# Fitting a nanobody to a bacterial glutaredoxin

This site on a glutaredoxin from Gammaproteobacteria posed a problem of mixed chemistry. Nonpolar side chains lay among charged residues, amides and accessible backbone, so a binder had to cover greasy surface while replacing any hydrogen bonds to water that it disrupted.

Target sequence: MSDKVKITMYASEYCSYCMAARMLLKKKGVDYDEVLVTDDPALREEMERRSNRTSVPQIFIADQAIGGFDELYELEESGELDRILNQQQDITSN

Starting nanobody: QVQLQESGGGLVQAGGSLRLSCAASGNTDGILLTGWYRQAPGKEREFVASIFSSGGTIYADSVKGRFTISRDNAKNTVYLQMNSLKPEDTAVYYCAVLTADTGGGGGIYQYWGQGTQVTVSS

This is the structural model for those sequences.
């Protein structure tokens, strides 16, 4: 298989919405890369450029912005997050 | 495979309006999300707005209240209505989709259009 979808979350260490997003992704078994912007102006600037938003968390699937925790939770409620998770974790398809 | 064709760009005076279209063709049944991104000269590409297959929408802070994303499923087309345009909205606008493989093999894929130029003059 060609492309595995990369999930990236820009977050800070002590943000309550970031904690909620981490818990949801871990509960669902989603592999993701966390980019901590705490005390890192360059990474915060990167997040703000990519998302065109200033708050944490900001979540991307590949290069596409998903939004923050509220939007991630909407994906969970609609069943779309499970759909993404099943495809991301199909290790034997390759 | 999904192909995307943007249209509707052009030159407009500040305060004016444009509507961009992103027409999708090919294997469109698995589209989960369609988004608009823009890249101004000398800058990195940035998020503008997106619409989930469920109908939920996300807007960048800089465009909220001025831009509206919508979808016409019969035409497999997503629109970006841009009102109250400012010179800082000048950029090449790209649409992108995130798709799931509906043929049973699995996978999430990303596809991009070639872009359409929007120029806002004062």
């Amino acid at each position: 298989m060609s492309d595995k979808v990369k999930i990236t979350m820009y977050a800070s260490e002590y943000c309550s919405y970031c904690m909620a997003a981490r818990m949801l992704l871990k509960k669902k078994g989603v592999d993701y890369d966390e980019v901590l912007v705490t005390d890192d102006p360059a990474l915060r600037e990167e997040m703000e450029r990519r998302s065109n938003r200033t708050s944490v968390p900001q979540i991307f699937i590949a290069d596409q912005a998903i939004g923050g925790f509220d939007e991630l939770y909407e994906l969970e409620e609609s069943g779309e997050l499970d759909r993404i998770l099943n495809q991301q974790q199909d290790i034997t398809s390759n | 495979q999904v192909q995307l064709q943007e249209s509707g760009g052009g030159l407009v005076q500040a305060g004016g309006s444009l509507r961009l279209s992103c027409a999708a063709s090919g294997n469109t049944d698995g589209i989960l999300l369609t988004g608009w991104y823009r890249q101004a000269p000398g800058k990195e590409r940035e998020f503008v707005a997106s619409i989930f297959s469920s109908g939920g929408t996300i807007y960048a802070d800089s465009v909220k209240g001025r831009f509206t994303i919508s979808r016409d499923n019969a035409k497999n087309t997503v629109y970006l209505q841009m009102n109250s345009l400012k010179p800082e909205d000048t950029a090449v606008y790209y649409c992108a989709v995130l798709t799931a493989d509906t043929g049973g093999g699995g996978g999430i894929y990303q596809y991009w259009g070639q872009g359409t130029q929007v120029t806002v003059s004062s």

Nothing was measured in a lab: both the structures and the effect of each mutation were computed. Numbering ran sequentially along each chain, without an antibody scheme. Each variant was compared with the parent sequence, the best design up to that point.

## Y109Q

Binder Y109, in CDR3, had no steady target contact. The predicted interaction benefited from Y109Q, and the variant became the parent sequence. Q109 made no steady contact either, but the backbone of binder G107 gained a hydrogen bond to target Q87, suggesting an indirect effect through loop shape.

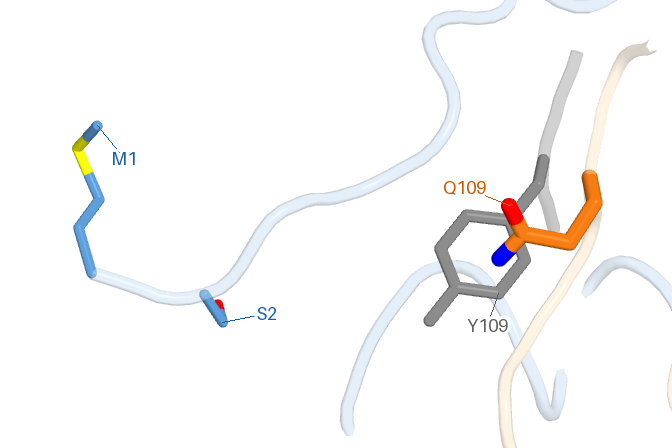
Y109Q near target M1 and S2, with the old side chain gray, the new one orange and target residues blue. Each close-up shows one of several predicted models, with close polar atoms joined by dashes; only those that persist from model to model count as bonds in the text.

## L32I, G107A and I108H

Binder L32, in CDR1, lay against target E80 and R83. G107 bonded to target Q87, and I108 rested on target V5, I84 and Q87. With these mutations, the modelled association deteriorated sharply, and no reliable complex emerged. Histidine may have been too polar for the patch under position 108, though any of the three could have contributed.

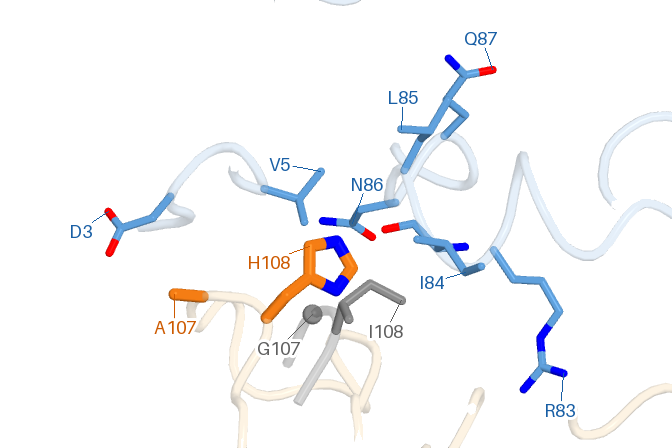
I108H and G107A near target V5, I84 and Q87.

## D101E and G107R

In CDR3, D101 only grazed target Q87, to which the G107 backbone was bonded. My reading of the prediction was that this pair left binding about unchanged, so the parent stayed. E101 found no steady partner, while R107 formed a salt bridge with target D3. Exposed ion pairs compete with water, which may explain the lack of benefit.

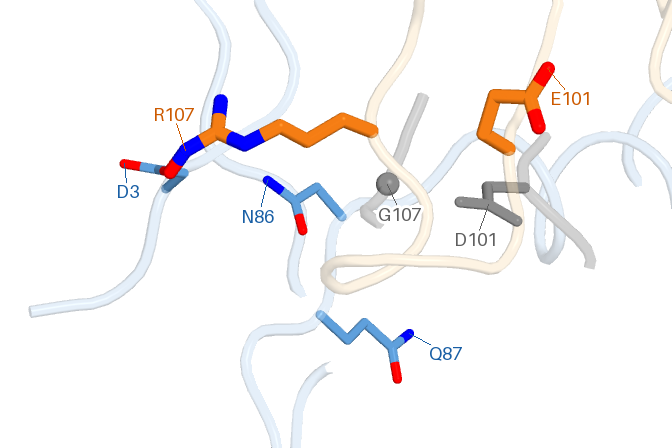
G107R and D101E near target D3, N86 and Q87.

## S53A, G56L and I58P

In CDR2, S53 hydrogen-bonded to target E80, G56 brushed target E74, and I58 contacted target I66 and E71. The resulting variant was a tighter predicted binder than the parent sequence and replaced it.

L56 now covered target E71, E74 and L75. P58 kept contact with E71, while A53 gave up the hydrogen bond. Binder F52 traded target E71 for I84, and binder E46 bonded to target N52. Leucine probably buried useful surface, including the glutamates' carbon stems, and proline may have stiffened the loop, but neither was tested alone.

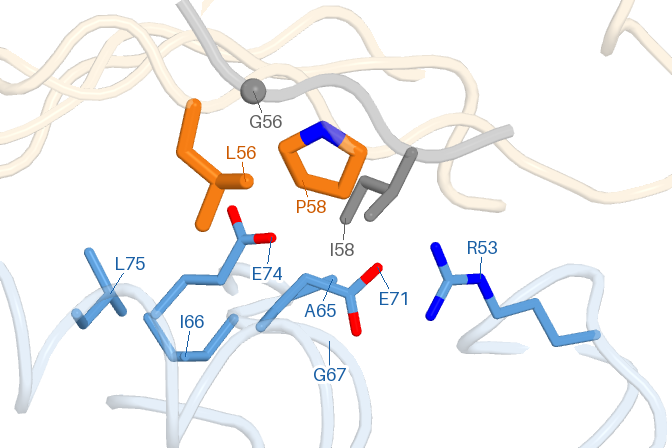
I58P and G56L near target I66, E71, E74 and L75.

## L56N and L98S

Binder L56 covered target E71, E74 and L75, while L98, in CDR3, sat against target I61 and Q64. The model estimated that these mutations greatly diminished binding, and it could not place the nanobody with confidence. Making both leucines polar plausibly weakened two nonpolar contacts at once.

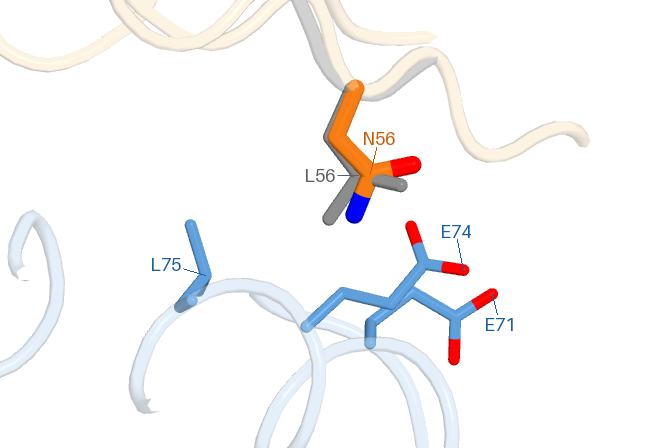
L56N laid onto the parent's pose, near target E71, E74 and L75.

## L56G and G107E

Binder L56 again started on target E71, E74 and L75, with G107 bonded to target Q87. The predicted interaction suffered badly, leaving no trustworthy docking. Earlier parents had managed with G56, so leucine may have mattered more once its neighbours had changed. Alternatively, E107 may have been repelled by target D3.

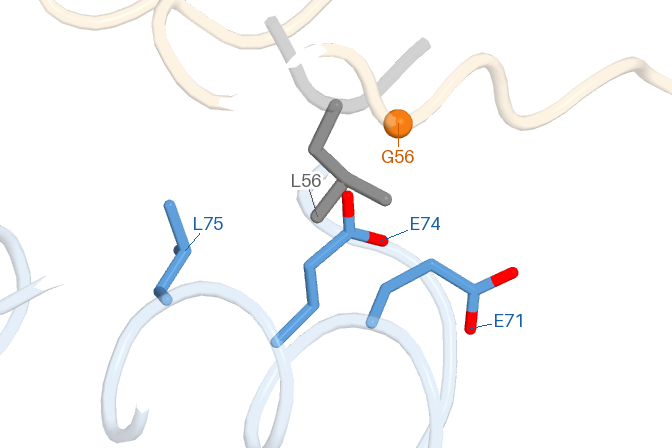
L56G near target E71, E74 and L75.

## L33D, F52A and L98F

Binder L33, in CDR1, skimmed target Q64 and I66. F52 lay on target I66, L75 and I84, and L98 on target I61 and Q64. With this trio, the computed association deteriorated severely, and the binding geometry became uncertain. Removing an aromatic ring, adding charge beside nonpolar surface and enlarging residue 98 were all plausible causes.

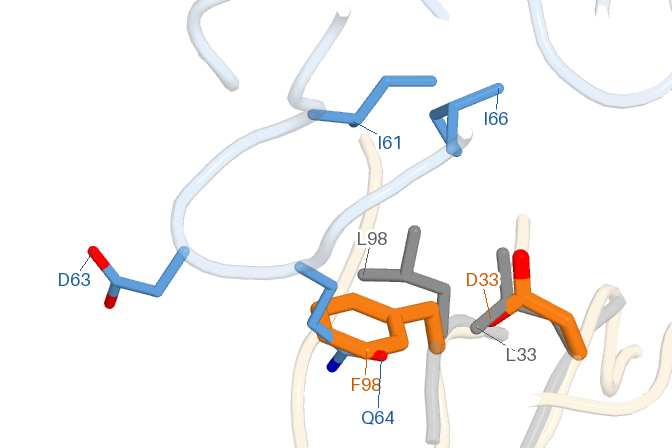
L98F and L33D laid onto the parent's pose, near target I61, Q64 and I66.

## D101E

Binder D101 had no lasting target contact in this parent. I took the prediction to mean that D101E left binding essentially unchanged, and it was not kept. E101 also lacked a steady partner, so an extra methylene with the same charge presumably altered little.

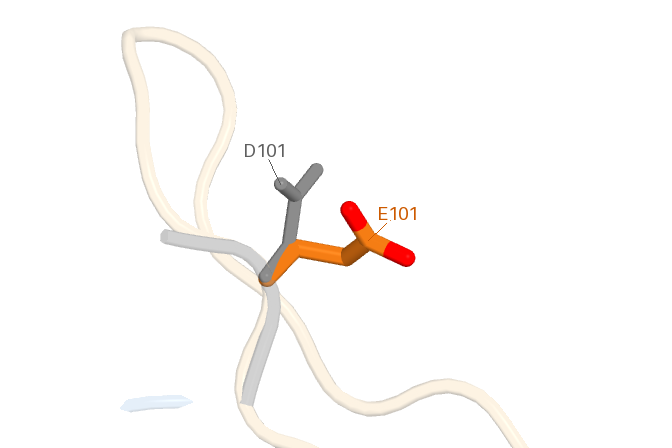
D101E, with no target residue close enough to draw.

## D101S and G106N

In CDR3, D101 had no steady partner, and G106 lightly touched target Q87 and I91. This variant was a far looser predicted binder than the parent sequence, with no dependable placement. Such sparse contacts did not explain the loss, although the loop may have needed glycine's flexibility.

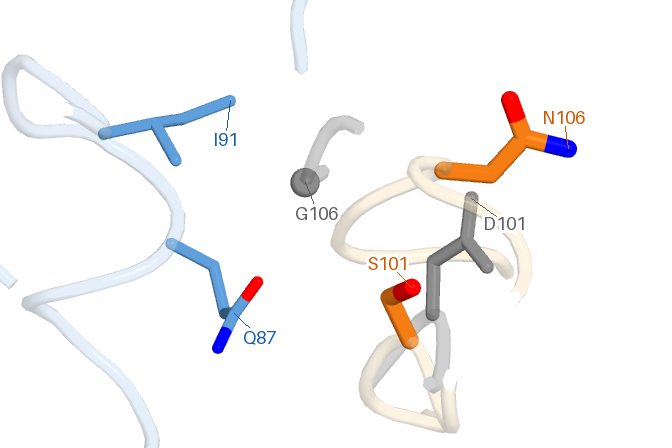
G106N and D101S laid onto the parent's pose, near target Q87 and I91.

## L56T and I108N

Binder L56 covered target E71, E74 and L75, and I108 covered target V5, I84 and Q87. The model estimated that the pair diminished binding substantially.

T56 hydrogen-bonded to target E74, and N108 to the backbone of target R83 and I84. Meanwhile, binder F52 lost target I84, binder V97 and L98 lost target Q64, and binder K64 approached the like-charged target R53. The new hydrogen bonds apparently could not repay the lost packing.

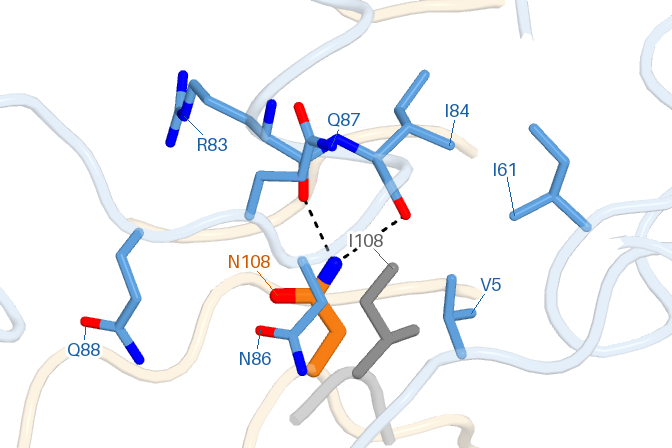
I108N near target V5, R83, I84 and Q87.

## V97A and G105S

In CDR3, the V97 backbone bonded to target Q64, and G105 grazed target I91. The predicted interaction benefited, making this variant the parent sequence. A97 kept the bond, which required no particular side chain, and S105 had no steady contact. Binder I108 lost target I84, and binder K64 neared target R53, so the contacts did not explain the gain.

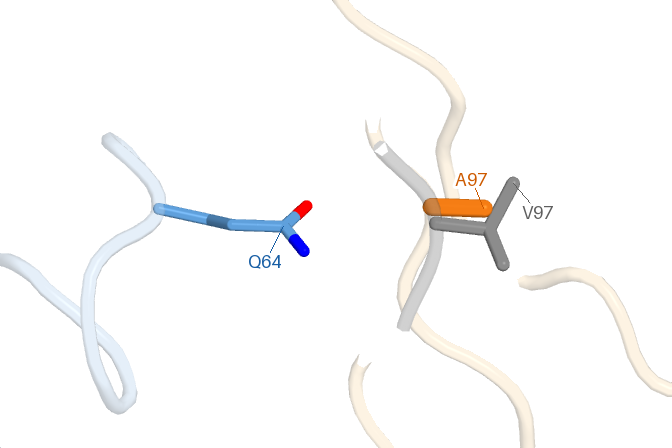
V97A beside target Q64.

## F52Y and G107A

Binder F52 rested on target I66, L75 and I84, while G107 now just brushed target N86. With these mutations, the modelled association deteriorated greatly. Y52 retained L75 and I84 and hydrogen-bonded to the I66 backbone, but binder S54 lost its bonds to target E80. A107 had no steady contact. Accommodating the hydroxyl may have shifted CDR2, though G107A could have shared the blame.

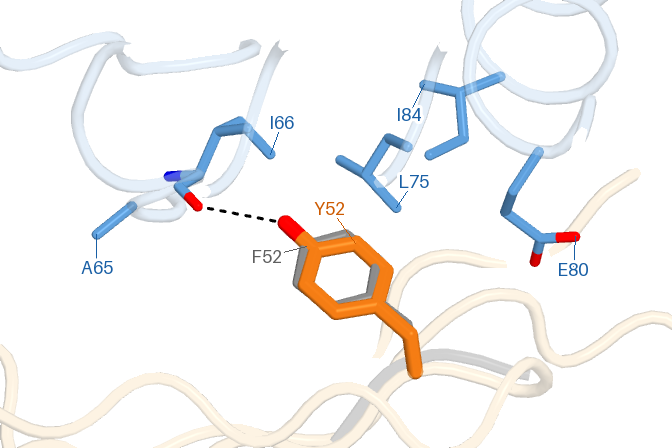
F52Y near target I66, L75, E80 and I84.

## Y59H, L98F and G107Q

The backbone of binder Y59, in CDR2, bonded to target R53. L98 contacted target I61 and Q64, and G107 grazed target N86. As I read the prediction, these mutations weakened binding drastically, leaving no convincing complex. Both variants containing F98 fared poorly, hinting at crowding, but each carried other mutations.

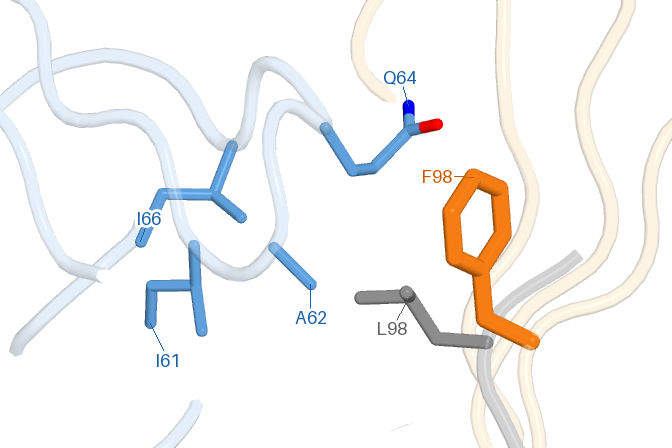
L98F near target I61, Q64 and I66.

## A100G and D101E

Neither A100 nor D101, in CDR3, touched the target steadily. The variant was a tighter predicted binder than the parent sequence and took its place.

G100 brushed target Q87, and the E101 backbone bonded to it. Binder I108 gained target I61, and binder K64 was no longer close to target R53. Since D101E alone had been neutral in an earlier parent, glycine probably helped the loop settle, possibly together with the glutamate.

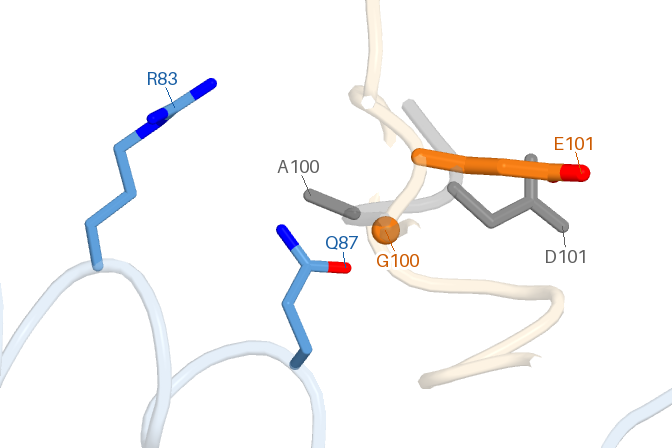
D101E and A100G near target R83 and Q87.

## L33R, S54D and G107M

Binder L33 skimmed target Q64, A65 and I66. S54, in CDR2, lay against target E80, and G107 grazed target Q87. The model estimated that these mutations sharply diminished binding and offered no credible arrangement. D54 could have repelled E80, and R33 may have been too bulky and charged for its surroundings.

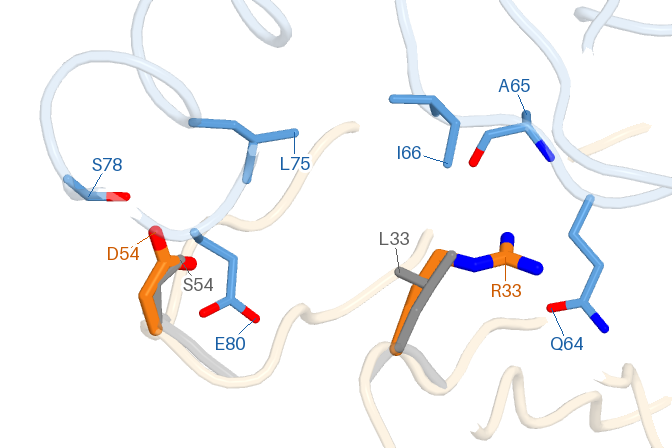
L33R and S54D laid onto the parent's pose, near target Q64, I66 and E80.

## A96T

Binder A96, at the base of CDR3, sat against target Q64. The predicted interaction suffered heavily with A96T.

T96 and binder Y37 gained hydrogen bonds to Q64. However, the backbone bonds from binder A97 to Q64 and from binder F47 to target R50 disappeared, as did the contact of binder L98 with target I61. The branched side chain probably displaced a closely fitted region.

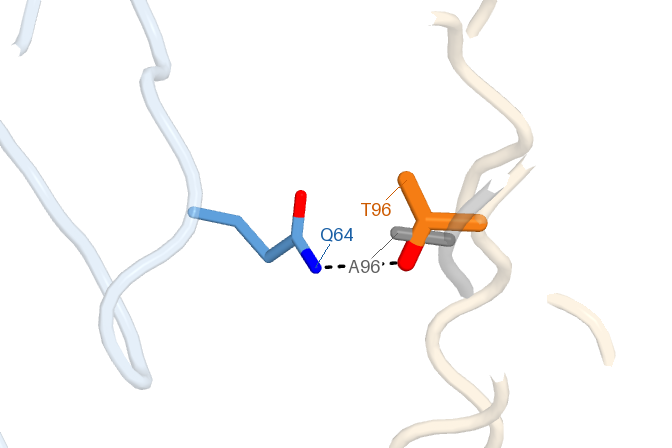
A96T beside target Q64.

## F52M and S54N

Binder F52 covered target I66, L75 and I84, with S54 against target E80. With this pair, the computed association deteriorated steeply, and no well-defined complex remained. Flexible methionine may have filled the patch less well than a flat ring, or asparagine may have crowded E80.

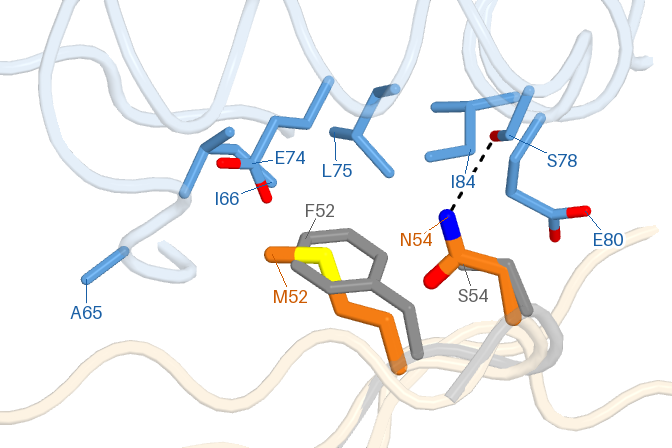
F52M and S54N near target I66, L75, E80 and I84.

## The final design

The best design combined Y109Q, S53A, G56L, I58P, V97A, G105S, A100G and D101E. It was predicted to bind far better than the starting nanobody, with a confidently modelled interface.

Final sequence: QVQLQESGGGLVQAGGSLRLSCAASGNTDGILLTGWYRQAPGKEREFVASIFASGLTPYADSVKGRFTISRDNAKNTVYLQMNSLKPEDTAVYYCAALTGETGGSGGIQQYWGQGTQVTVSS

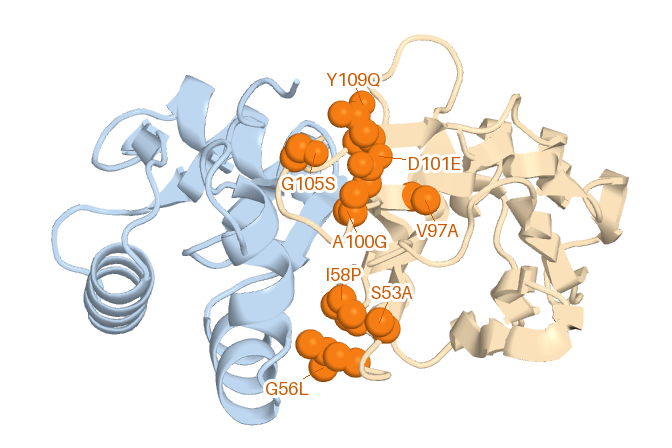
The final complex, with the target pale blue, the binder pale orange and side chains that differ from the start as orange spheres.

## What this target wanted from a binder

The predictions favored nonpolar side chains at four binder positions: F52 on target I66, L75 and I84; L56 on target E71, E74 and L75; L98 on target I61 and Q64; and I108 on target V5, I61 and Q87. These preferences were inferred from variants with several mutations.

Around them, backbone bonds linked binder A97 to target Q64 and binder E101 to target Q87, while binder Q110 bonded to target D63 and Q64. The unmutated framework contributed too: Y37 bonded to target A65, E44 paired with target R49, and F47 and D61 bonded to the target backbone at R50 and N52.

The predictions also favored small binder residues, most clearly alanine at 96 and more tentatively serine at 54 and glycine at 100 and 106. They argued against extra bulk beside target Q64, negative charge facing target E80, and trading nonpolar packing for new hydrogen bonds.